# Shaping a minibinder against a Chloroflexota UPF0102 protein

The starting design is a 65-residue minibinder that lays one strand along the edge of its target's sheet and rests two helices against the adjoining surface. The target is the UPF0102 protein DCC59_15095 from Chloroflexota. Every structure here is a computed model, and every binding outcome is a prediction drawn from those models, not a measurement.

Target sequence: MMKHNQRIGAWGEETAAAWLAERGFEIAARNVRTPYGEIDIVAKANGVFYFVEVKTLTAPKTFLPEHQITARKREHMLNAAAHYAAEHEVDRWQVDAISVEGKPGGTPVILRFENIQ

Starting design: VKLTPAQRRAASAARFLRRRAREVGIPPRVRHRRGSTEIRIRVSSEEFDRLFALVLEYRELAAAQ

Modelled complex:
Amino acid sequence: MMKHNQRIGAWGEETAAAWLAERGFEIAARNVRTPYGEIDIVAKANGVFYFVEVKTLTAPKTFLPEHQITARKREHMLNAAAHYAAEHEVDRWQVDAISVEGKPGGTPVILRFENIQ
Amino acid sequence: VKLTPAQRRAASAARFLRRRAREVGIPPRVRHRRGSTEIRIRVSSEEFDRLFALVLEYRELAAAQ
């Protein structure tokens, strides 16, 4: 079965997807692979596609570099989004990041960074 | 009106981000409504790196409490 860290990440992604759906977004795909990396959530609303990176922030003991979205990671996210958009003939799109703060069973705090391009 | 713990955390995070972003010269584009557990942030790519670092800073400070 999934390891603890994988379950926390899966919870964060499910939480972000549910949060988007509650706000009228259609979840078109999840965990989409591209030559530039994986896109966590592909959502759409009002003719716009939203390529979403999800970060789950639980109670940390030590802050580590993997908690950051570096400039190189962001570049990979943008390239993956552009690749998907070209393949699927998507005209209007943006890249967002969603931070899910909390743990399974609790009410999370959601931070949405809009259009991080 | 009394806020839930999550609503209080969101309000505290939003206040922290607005203050710290202003202090470091990032235009404040943080949106948060009282009673919400959601914070919406509009940024440029350069500002995103710095703002996300402030989110991690907030969590570190909050965890120390």

The binder's Thr37, Ile39 and Ile41 form backbone hydrogen bonds with the target's Ile110, Arg112 and Glu114. Its second helix gathers Phe48, Leu51, Phe52 and Val55 around target Phe113, while Arg59, further along that helix, makes a salt bridge with target Glu101. The first helix touches target Thr107 and Val109.

Each round makes replacements in the incumbent, the best binder so far.

## Round 1: F52P

Binder Phe52, in the second helix, lies against the target's Lys55, Gln68 and Phe113. Proline here is predicted to destabilize the complex, and the starting design stays. The variant cannot be placed reliably on the target. Proline probably costs both the aromatic packing and a backbone hydrogen bond within the helix.

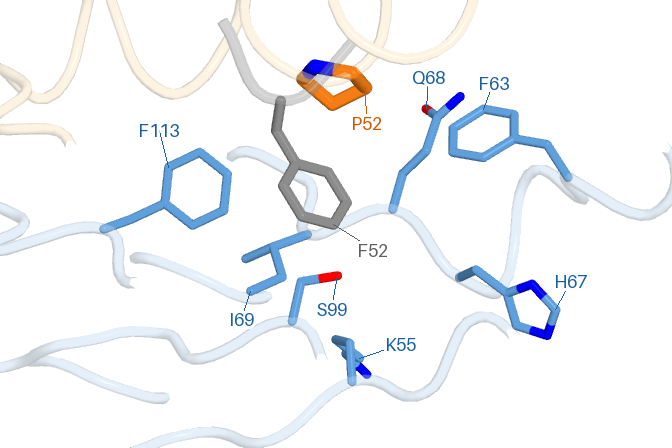
F52P, with the old side chain gray, the new one orange, and target residues including Lys55, Gln68 and Phe113 blue. Throughout, dashed lines are the polar contacts of just the one model drawn; the description keeps to bonds found in a majority of the models.

## Round 2: S45G

At the start of the second helix, binder Ser45 touches target Gln117, and its backbone hydrogen-bonds to that residue and to target Arg74. Glycine is predicted to stabilize the complex and is carried forward.

Gly45 pairs with the backbones of target Ile116 and Gln117. The binder also shifts, giving its Arg9 a salt bridge to target Glu101. Removing the side chain may let the helix settle more comfortably against the target's C-terminus.

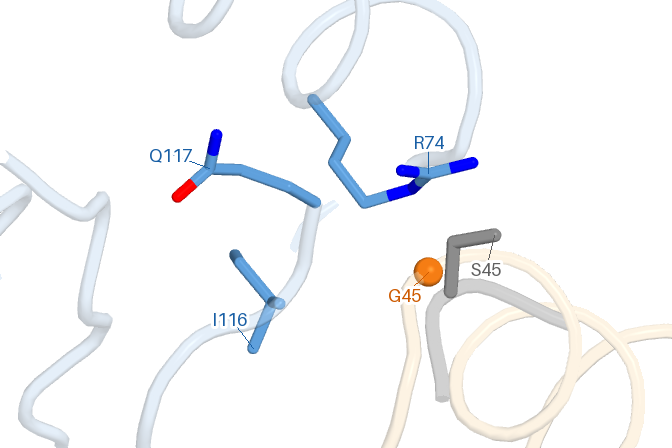
S45G beside target Arg74, Ile116 and Gln117.

## Round 3: R9Y

Besides its salt bridge, binder Arg9 in the first helix rests on target Glu101 and Val109. Tyrosine is predicted to stabilize the complex, making this variant the incumbent.

Tyr9 covers the same two residues. The binder moves again, and its Phe48 and Phe52 regain contacts with target Ala97 and Lys55 lost in the previous shift. A flat ring may suit this partly nonpolar patch better than a flexible, charged chain.

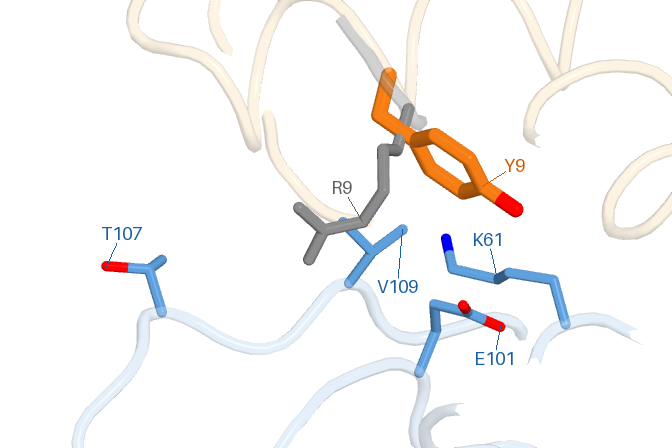
R9Y with target Lys61, Glu101, Thr107 and Val109.

## Round 4: E38L, E46Q and A53M

Binder Glu38, on the pairing strand, hydrogen-bonds to target Trp19 and forms a salt bridge with target Arg23. In the binder's second helix, Glu46 grazes target Arg74 and Ala53 grazes target Gln68. The three replacements leave predicted stability about the same and are not kept.

Leu38 lies against target Trp19 and Ile110, Met53 reaches target Phe63 and Gln68, and Gln46 stays peripheral. The added packing may offset the lost polar bonds.

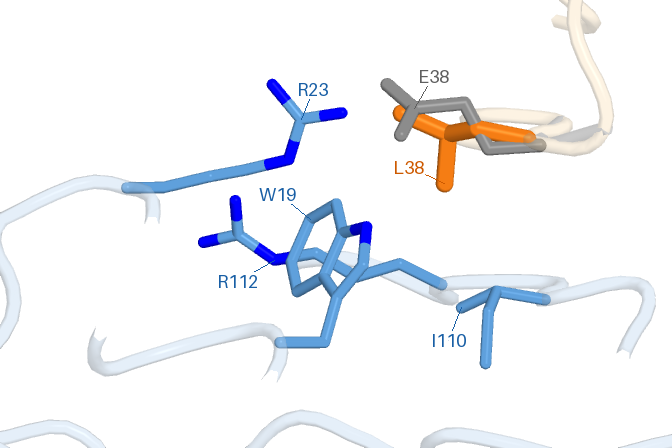
E38L with target Trp19, Arg23, Ile110 and Arg112.

## Round 5: L17M

Leu17, in the binder's first helix, only brushes target Leu111. Methionine is predicted to destabilize the complex severely, so leucine stays.

Met17 reaches target Phe113, and binder Tyr9 gains a hydrogen bond to target Glu101. These gains do not explain the result, though the longer chain might disturb the binder's own packing.

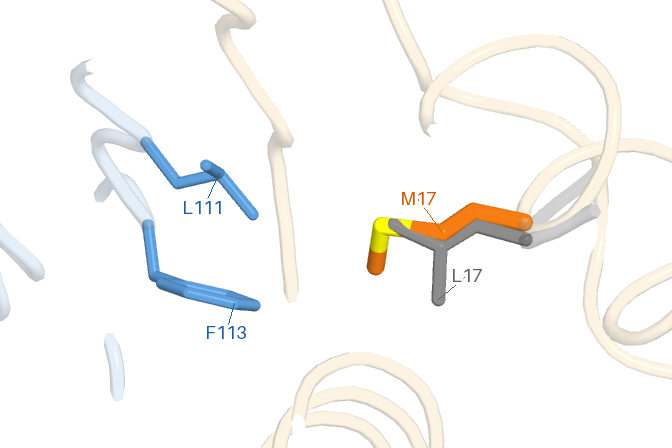
L17M near target Leu111 and Phe113.

## Round 6: A13H, P28A and D49G

The binder's Ala13, in the first helix, and Pro28, in a loop, have no lasting target contact. Its Asp49, in the second helix, touches target Ala71 and forms a salt bridge with target Arg74. Together the replacements are predicted to stabilize the complex, and all three join the incumbent.

His13 rests on target Leu111 and hydrogen-bonds to target Glu101, which now also bonds to binder Tyr9. Ala28 remains out of contact, while Gly49 gives up the salt bridge and only skims target Gln68 and Ile69. The new bonds around Glu101 are a plausible cause, but no single replacement can take the credit.

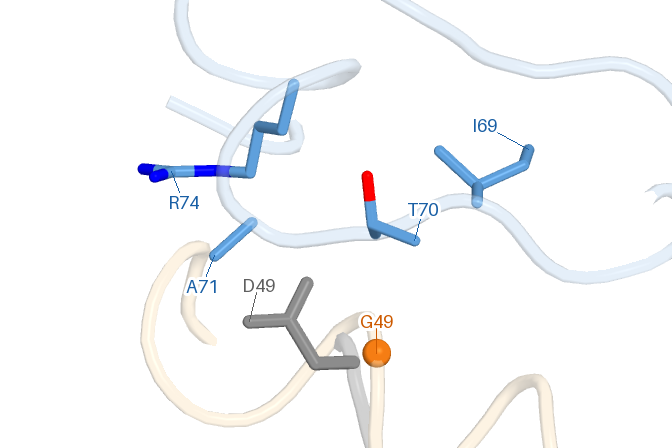
D49G with target Ile69, Thr70, Ala71 and Arg74.

## Round 7: E38P, L51M and R59Q

Binder Glu38 engages target Trp19 and Arg23, and binder Leu51 sits on target Phe113. Binder Arg59 bonds to the backbone of target Leu57 and Ala59 and pairs with the charge of target Glu101. Predicted stability hardly moves, and the incumbent holds.

Pro38 still touches Trp19, and Met51 still touches Phe113. Gln59 loses the backbone bonds but hydrogen-bonds to Glu101, which may partly stand in for the salt bridge.

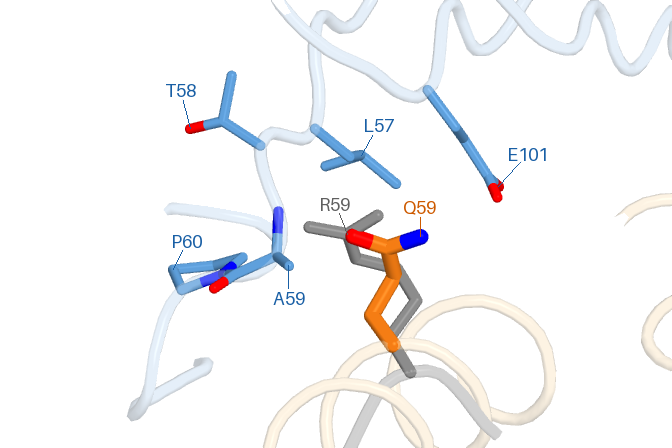
R59Q with target residues including Leu57, Ala59 and Glu101.

## Round 8: L17F, V43I and V55Q

Target Leu111 is contacted lightly by binder Leu17 and more fully by binder Val55, while Val43, in a binder loop, grazes target Asn115. This set is predicted to destabilize the complex greatly and is dropped.

Phe17 presses on target Leu111 and Phe113, Ile43 stays marginal, and Gln55 adds a hydrogen bond to target Ser99. Binder His13 loses its bond to target Glu101. Crowding at position 17 or a polar amide in a nonpolar spot could be responsible, but the effects cannot be separated.

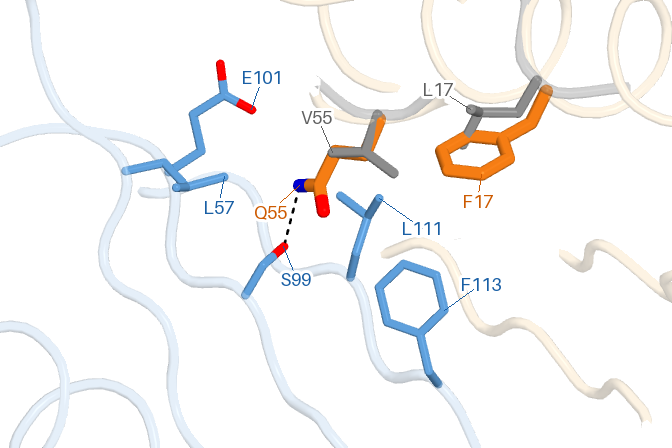
V55Q and L17F with target residues including Ser99, Leu111 and Phe113.

## Round 9: H13Y, R42K and F48Y

Binder His13 bonds to target Glu101, and binder Arg42 forms a salt bridge with target Glu114. Binder Phe48 nestles among the target's Ile69, Ala97, Phe113 and Ile116. The variant is predicted to be about as stable as the incumbent, which remains.

Both tyrosines keep their predecessors' partners, whereas Lys42 loses the salt bridge. Similar rings seem able to do similar jobs, and that bridge appears dispensable in this combination.

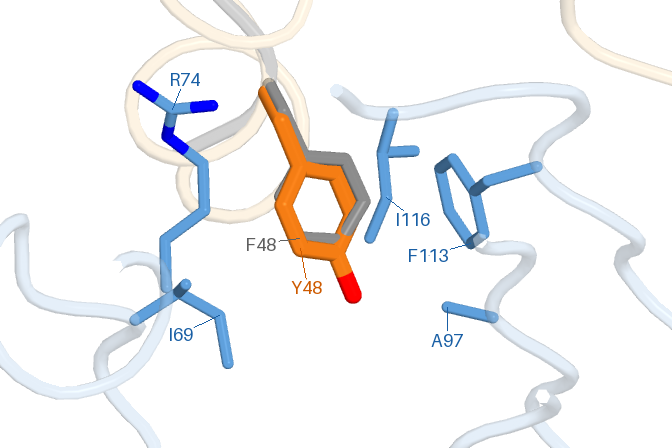
F48Y among target Ile69, Arg74, Ala97, Phe113 and Ile116.

## Round 10: E38T

Binder Glu38, the partner of target Trp19 and Arg23, now changes alone. Threonine is predicted neither to stabilize nor to destabilize the complex appreciably, and is not adopted. It keeps the packing and hydrogen bond with Trp19 but loses the salt bridge to Arg23, suggesting that this charge pair adds little.

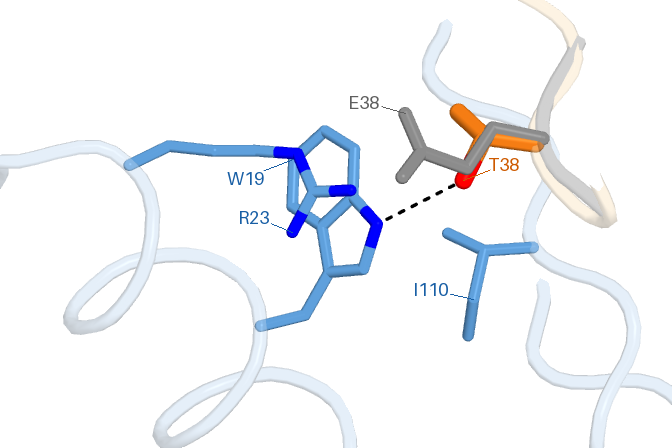
E38T beside target Trp19, Arg23 and Ile110.

## Round 11: T37W, R40Y and V43H

Binder Thr37 pairs with the backbone of target Ile110. Binder Arg40 lightly touches target Arg112 and Glu114, as binder Val43 does target Asn115. The replacements are predicted to destabilize the complex sharply and are discarded.

No dependable binding arrangement emerges, so there are no contacts to interpret. Three bulky rings in and around the strand may interfere with its pairing.

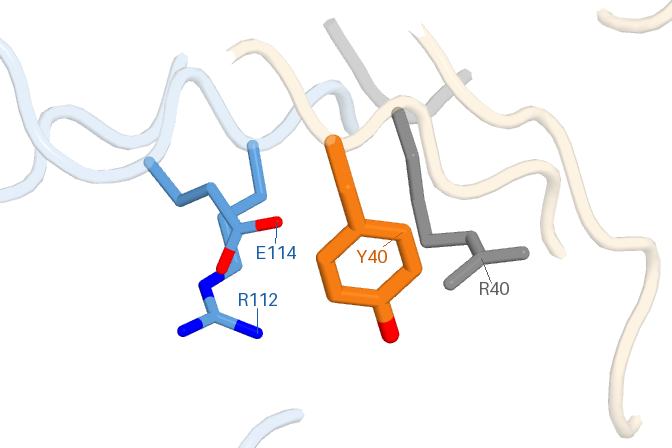
R40Y near target Arg112 and Glu114.

## Round 12: E60R

Late in the second helix, binder Glu60 lies against target Thr62 and Phe63 and bonds to the latter's backbone. Reversing its charge makes little difference to predicted stability, so the incumbent stands. Arg60 gives up those contacts and just reaches target Pro60, implying that this hold on the target's loop is not essential.

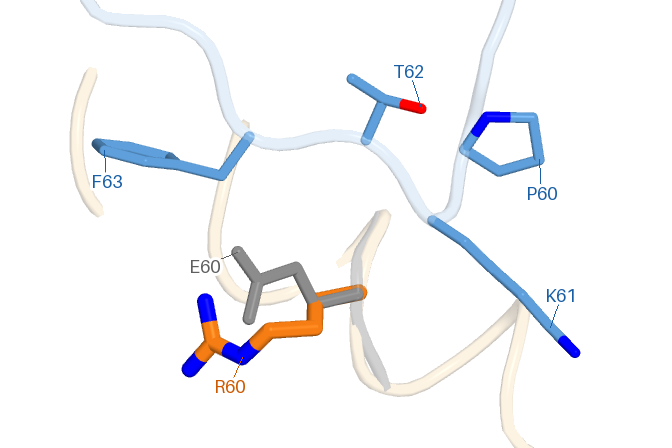
E60R alongside target Pro60, Lys61, Thr62 and Phe63.

## Round 13: A6I

Binder Ala6, early in the first helix, touches target Thr107. With isoleucine, predicted stability is essentially unchanged, and alanine stays. Ile6 also reaches target Val109, but binder Tyr9 no longer packs against target Glu101 and binder Glu60 leaves target Phe63, so gains and losses may cancel.

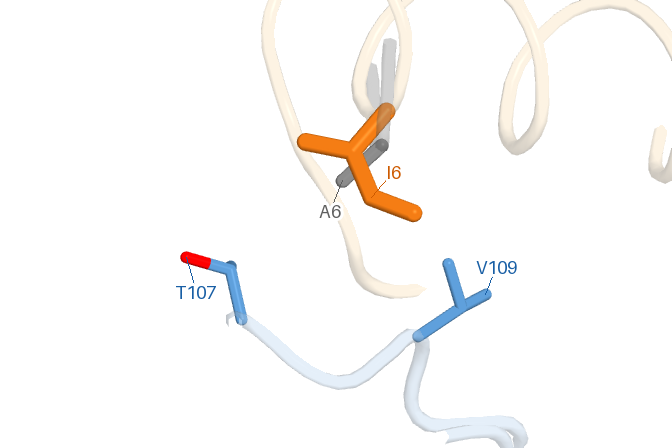
A6I beside target Thr107 and Val109.

## Round 14: I39V

Binder Ile39 makes backbone bonds to target Ile110 and Arg112 and leans on target Leu111. Valine is predicted to leave the complex about as stable and is not carried forward. All three contacts survive, so isoleucine's extra carbon seems to matter little.

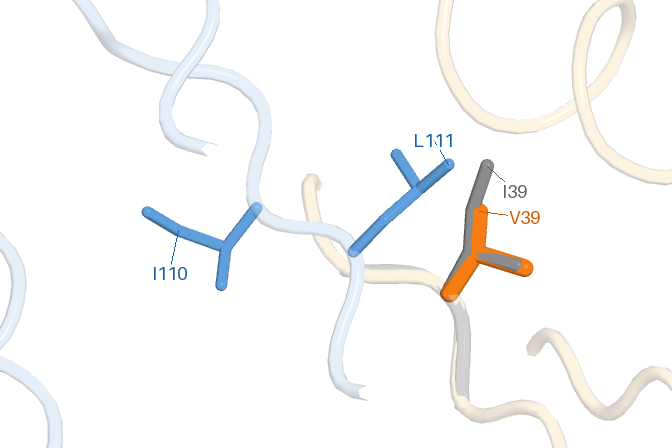
I39V against target Ile110 and Leu111.

## Round 15: I39L

The same binder Ile39, resting on target Leu111, becomes its isomer leucine. The prediction shows no real change in stability, and the incumbent is retained. Leu39 preserves both strand pairing and packing, suggesting that the side chain's branch point is unimportant here.

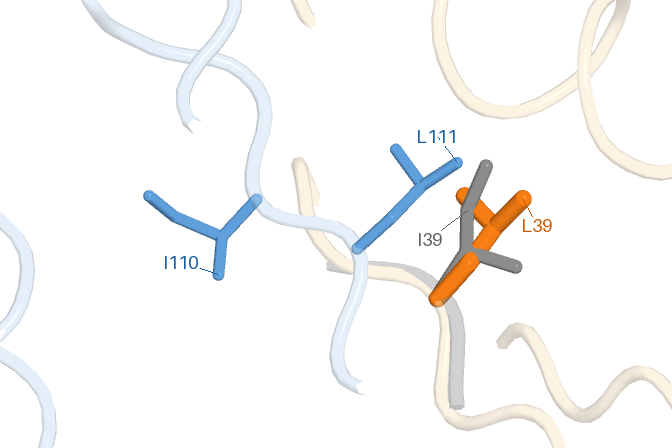
I39L against target Ile110 and Leu111.

## Round 16: I39R

Arginine now takes the place of binder Ile39 over target Leu111. This replacement is predicted to destabilize the complex and is set aside.

Arg39 keeps the strand pairing and adds a bond to the backbone of target Ile110. However, binder His13 loses target Glu101 and Leu111, and binder Ala10 loses target Val109. Ala10 also loses that contact with valine or leucine at position 39, so the disturbance of His13 is the likelier cause.

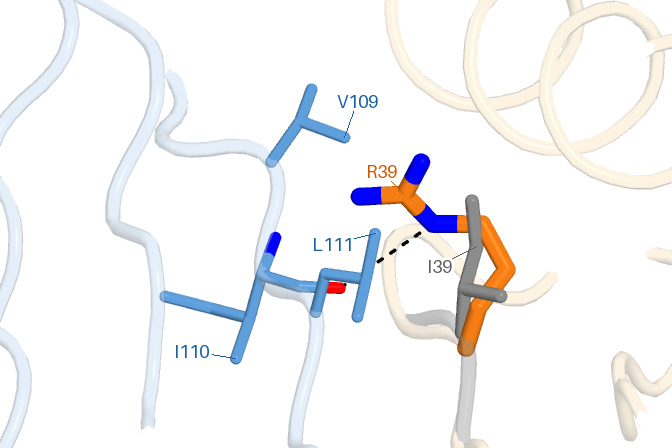
I39R with target Val109, Ile110 and Leu111.

## Round 17: R40E

On the pairing strand, binder Arg40 has only glancing contact with target Arg112 and Glu114. Glutamate is predicted to have a roughly neutral effect on the complex, and arginine stays. Glu40 forms a salt bridge with target Arg23 but sits near the negative Glu114, so attraction and repulsion may balance.

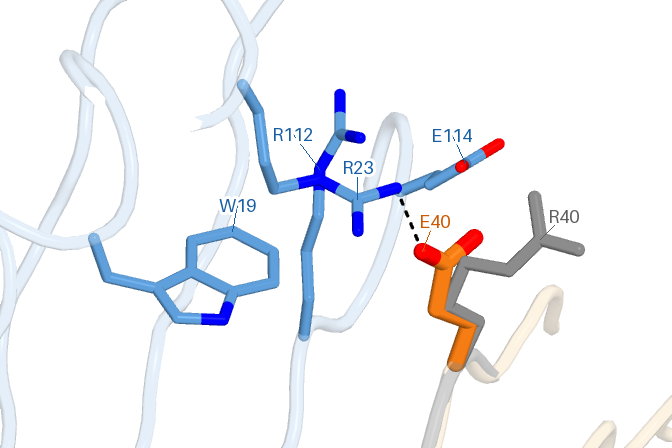
R40E with target Trp19, Arg23, Arg112 and Glu114.

## Round 18: E38D

Binder Glu38, bonded to target Trp19 and Arg23, is shortened by one carbon. Predicted stability stays level, leaving the incumbent in place. Asp38 keeps both partners and also touches target Ile110, consistent with a tolerant position.

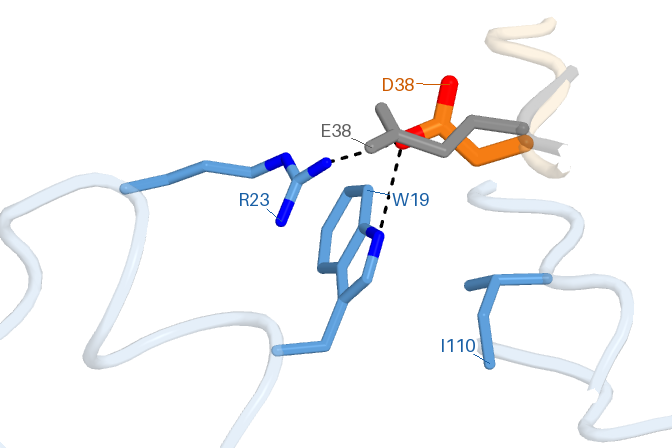
E38D beside target Trp19, Arg23 and Ile110.

## Round 19: I39Y

Tyrosine replaces binder Ile39 where the paired strand meets target Leu111. It is predicted to destabilize the complex, so isoleucine remains.

Tyr39 retains the backbone bonds and packing, but binder His13 again loses target Glu101 and Leu111. Since arginine does the same, excess size is a more likely explanation than charge.

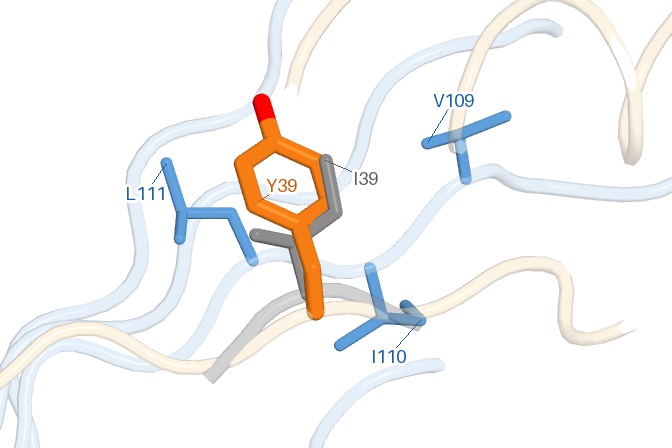
I39Y with target Val109, Ile110 and Leu111.

## The resulting design

The best design carries R9Y, A13H, P28A, S45G and D49G. Its complex is predicted to be far more stable than the starting one, and its interface is modeled with confidence.

Final sequence: VKLTPAQRYAASHARFLRRRAREVGIPARVRHRRGSTEIRIRVSGEEFGRLFALVLEYRELAAAQ

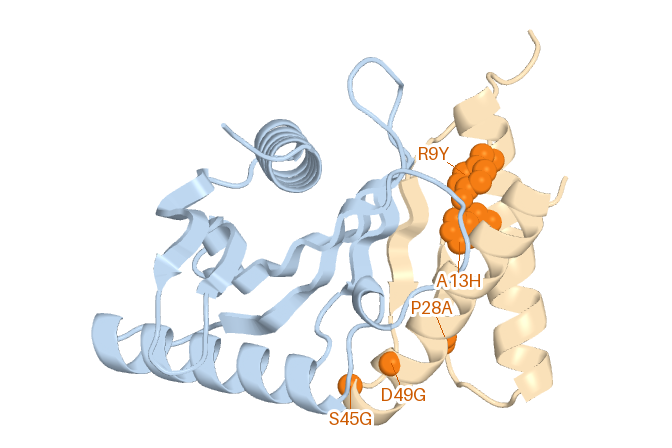
The whole final complex, with the target pale blue, the binder pale orange and the side chains that differ from the start shown as orange spheres.

## What this target wants from a binder

The predictions favor a binder strand that pairs, through positions 37, 39 and 41, with the target's backbone from Ile110 to Glu114. Binder position 39 suits a compact aliphatic residue such as isoleucine, valine or leucine.

They also favor an unbroken second helix with nonpolar residues at 48, 51, 52 and 55 covering target Phe113 and Leu111. The best design has rings at 48 and 52, and glycine is preferred to serine at 45. On the first helix, tyrosine is preferred to arginine at 9, and a hydrogen-bonding ring at 13 appears to fit beside target Glu101, though it is only tested alongside other replacements. Binder positions 6, 38, 40 and 60 tolerate the single replacements tried.

The changes to avoid, by these predictions, are proline at binder position 52, arginine or tyrosine at 39, and methionine at 17. So are the combination of L17F, V43I and V55Q, and bulky rings placed together at 37, 40 and 43. Several of these add target contacts yet lower predicted stability, so a new contact is best judged together with what happens to its neighbors.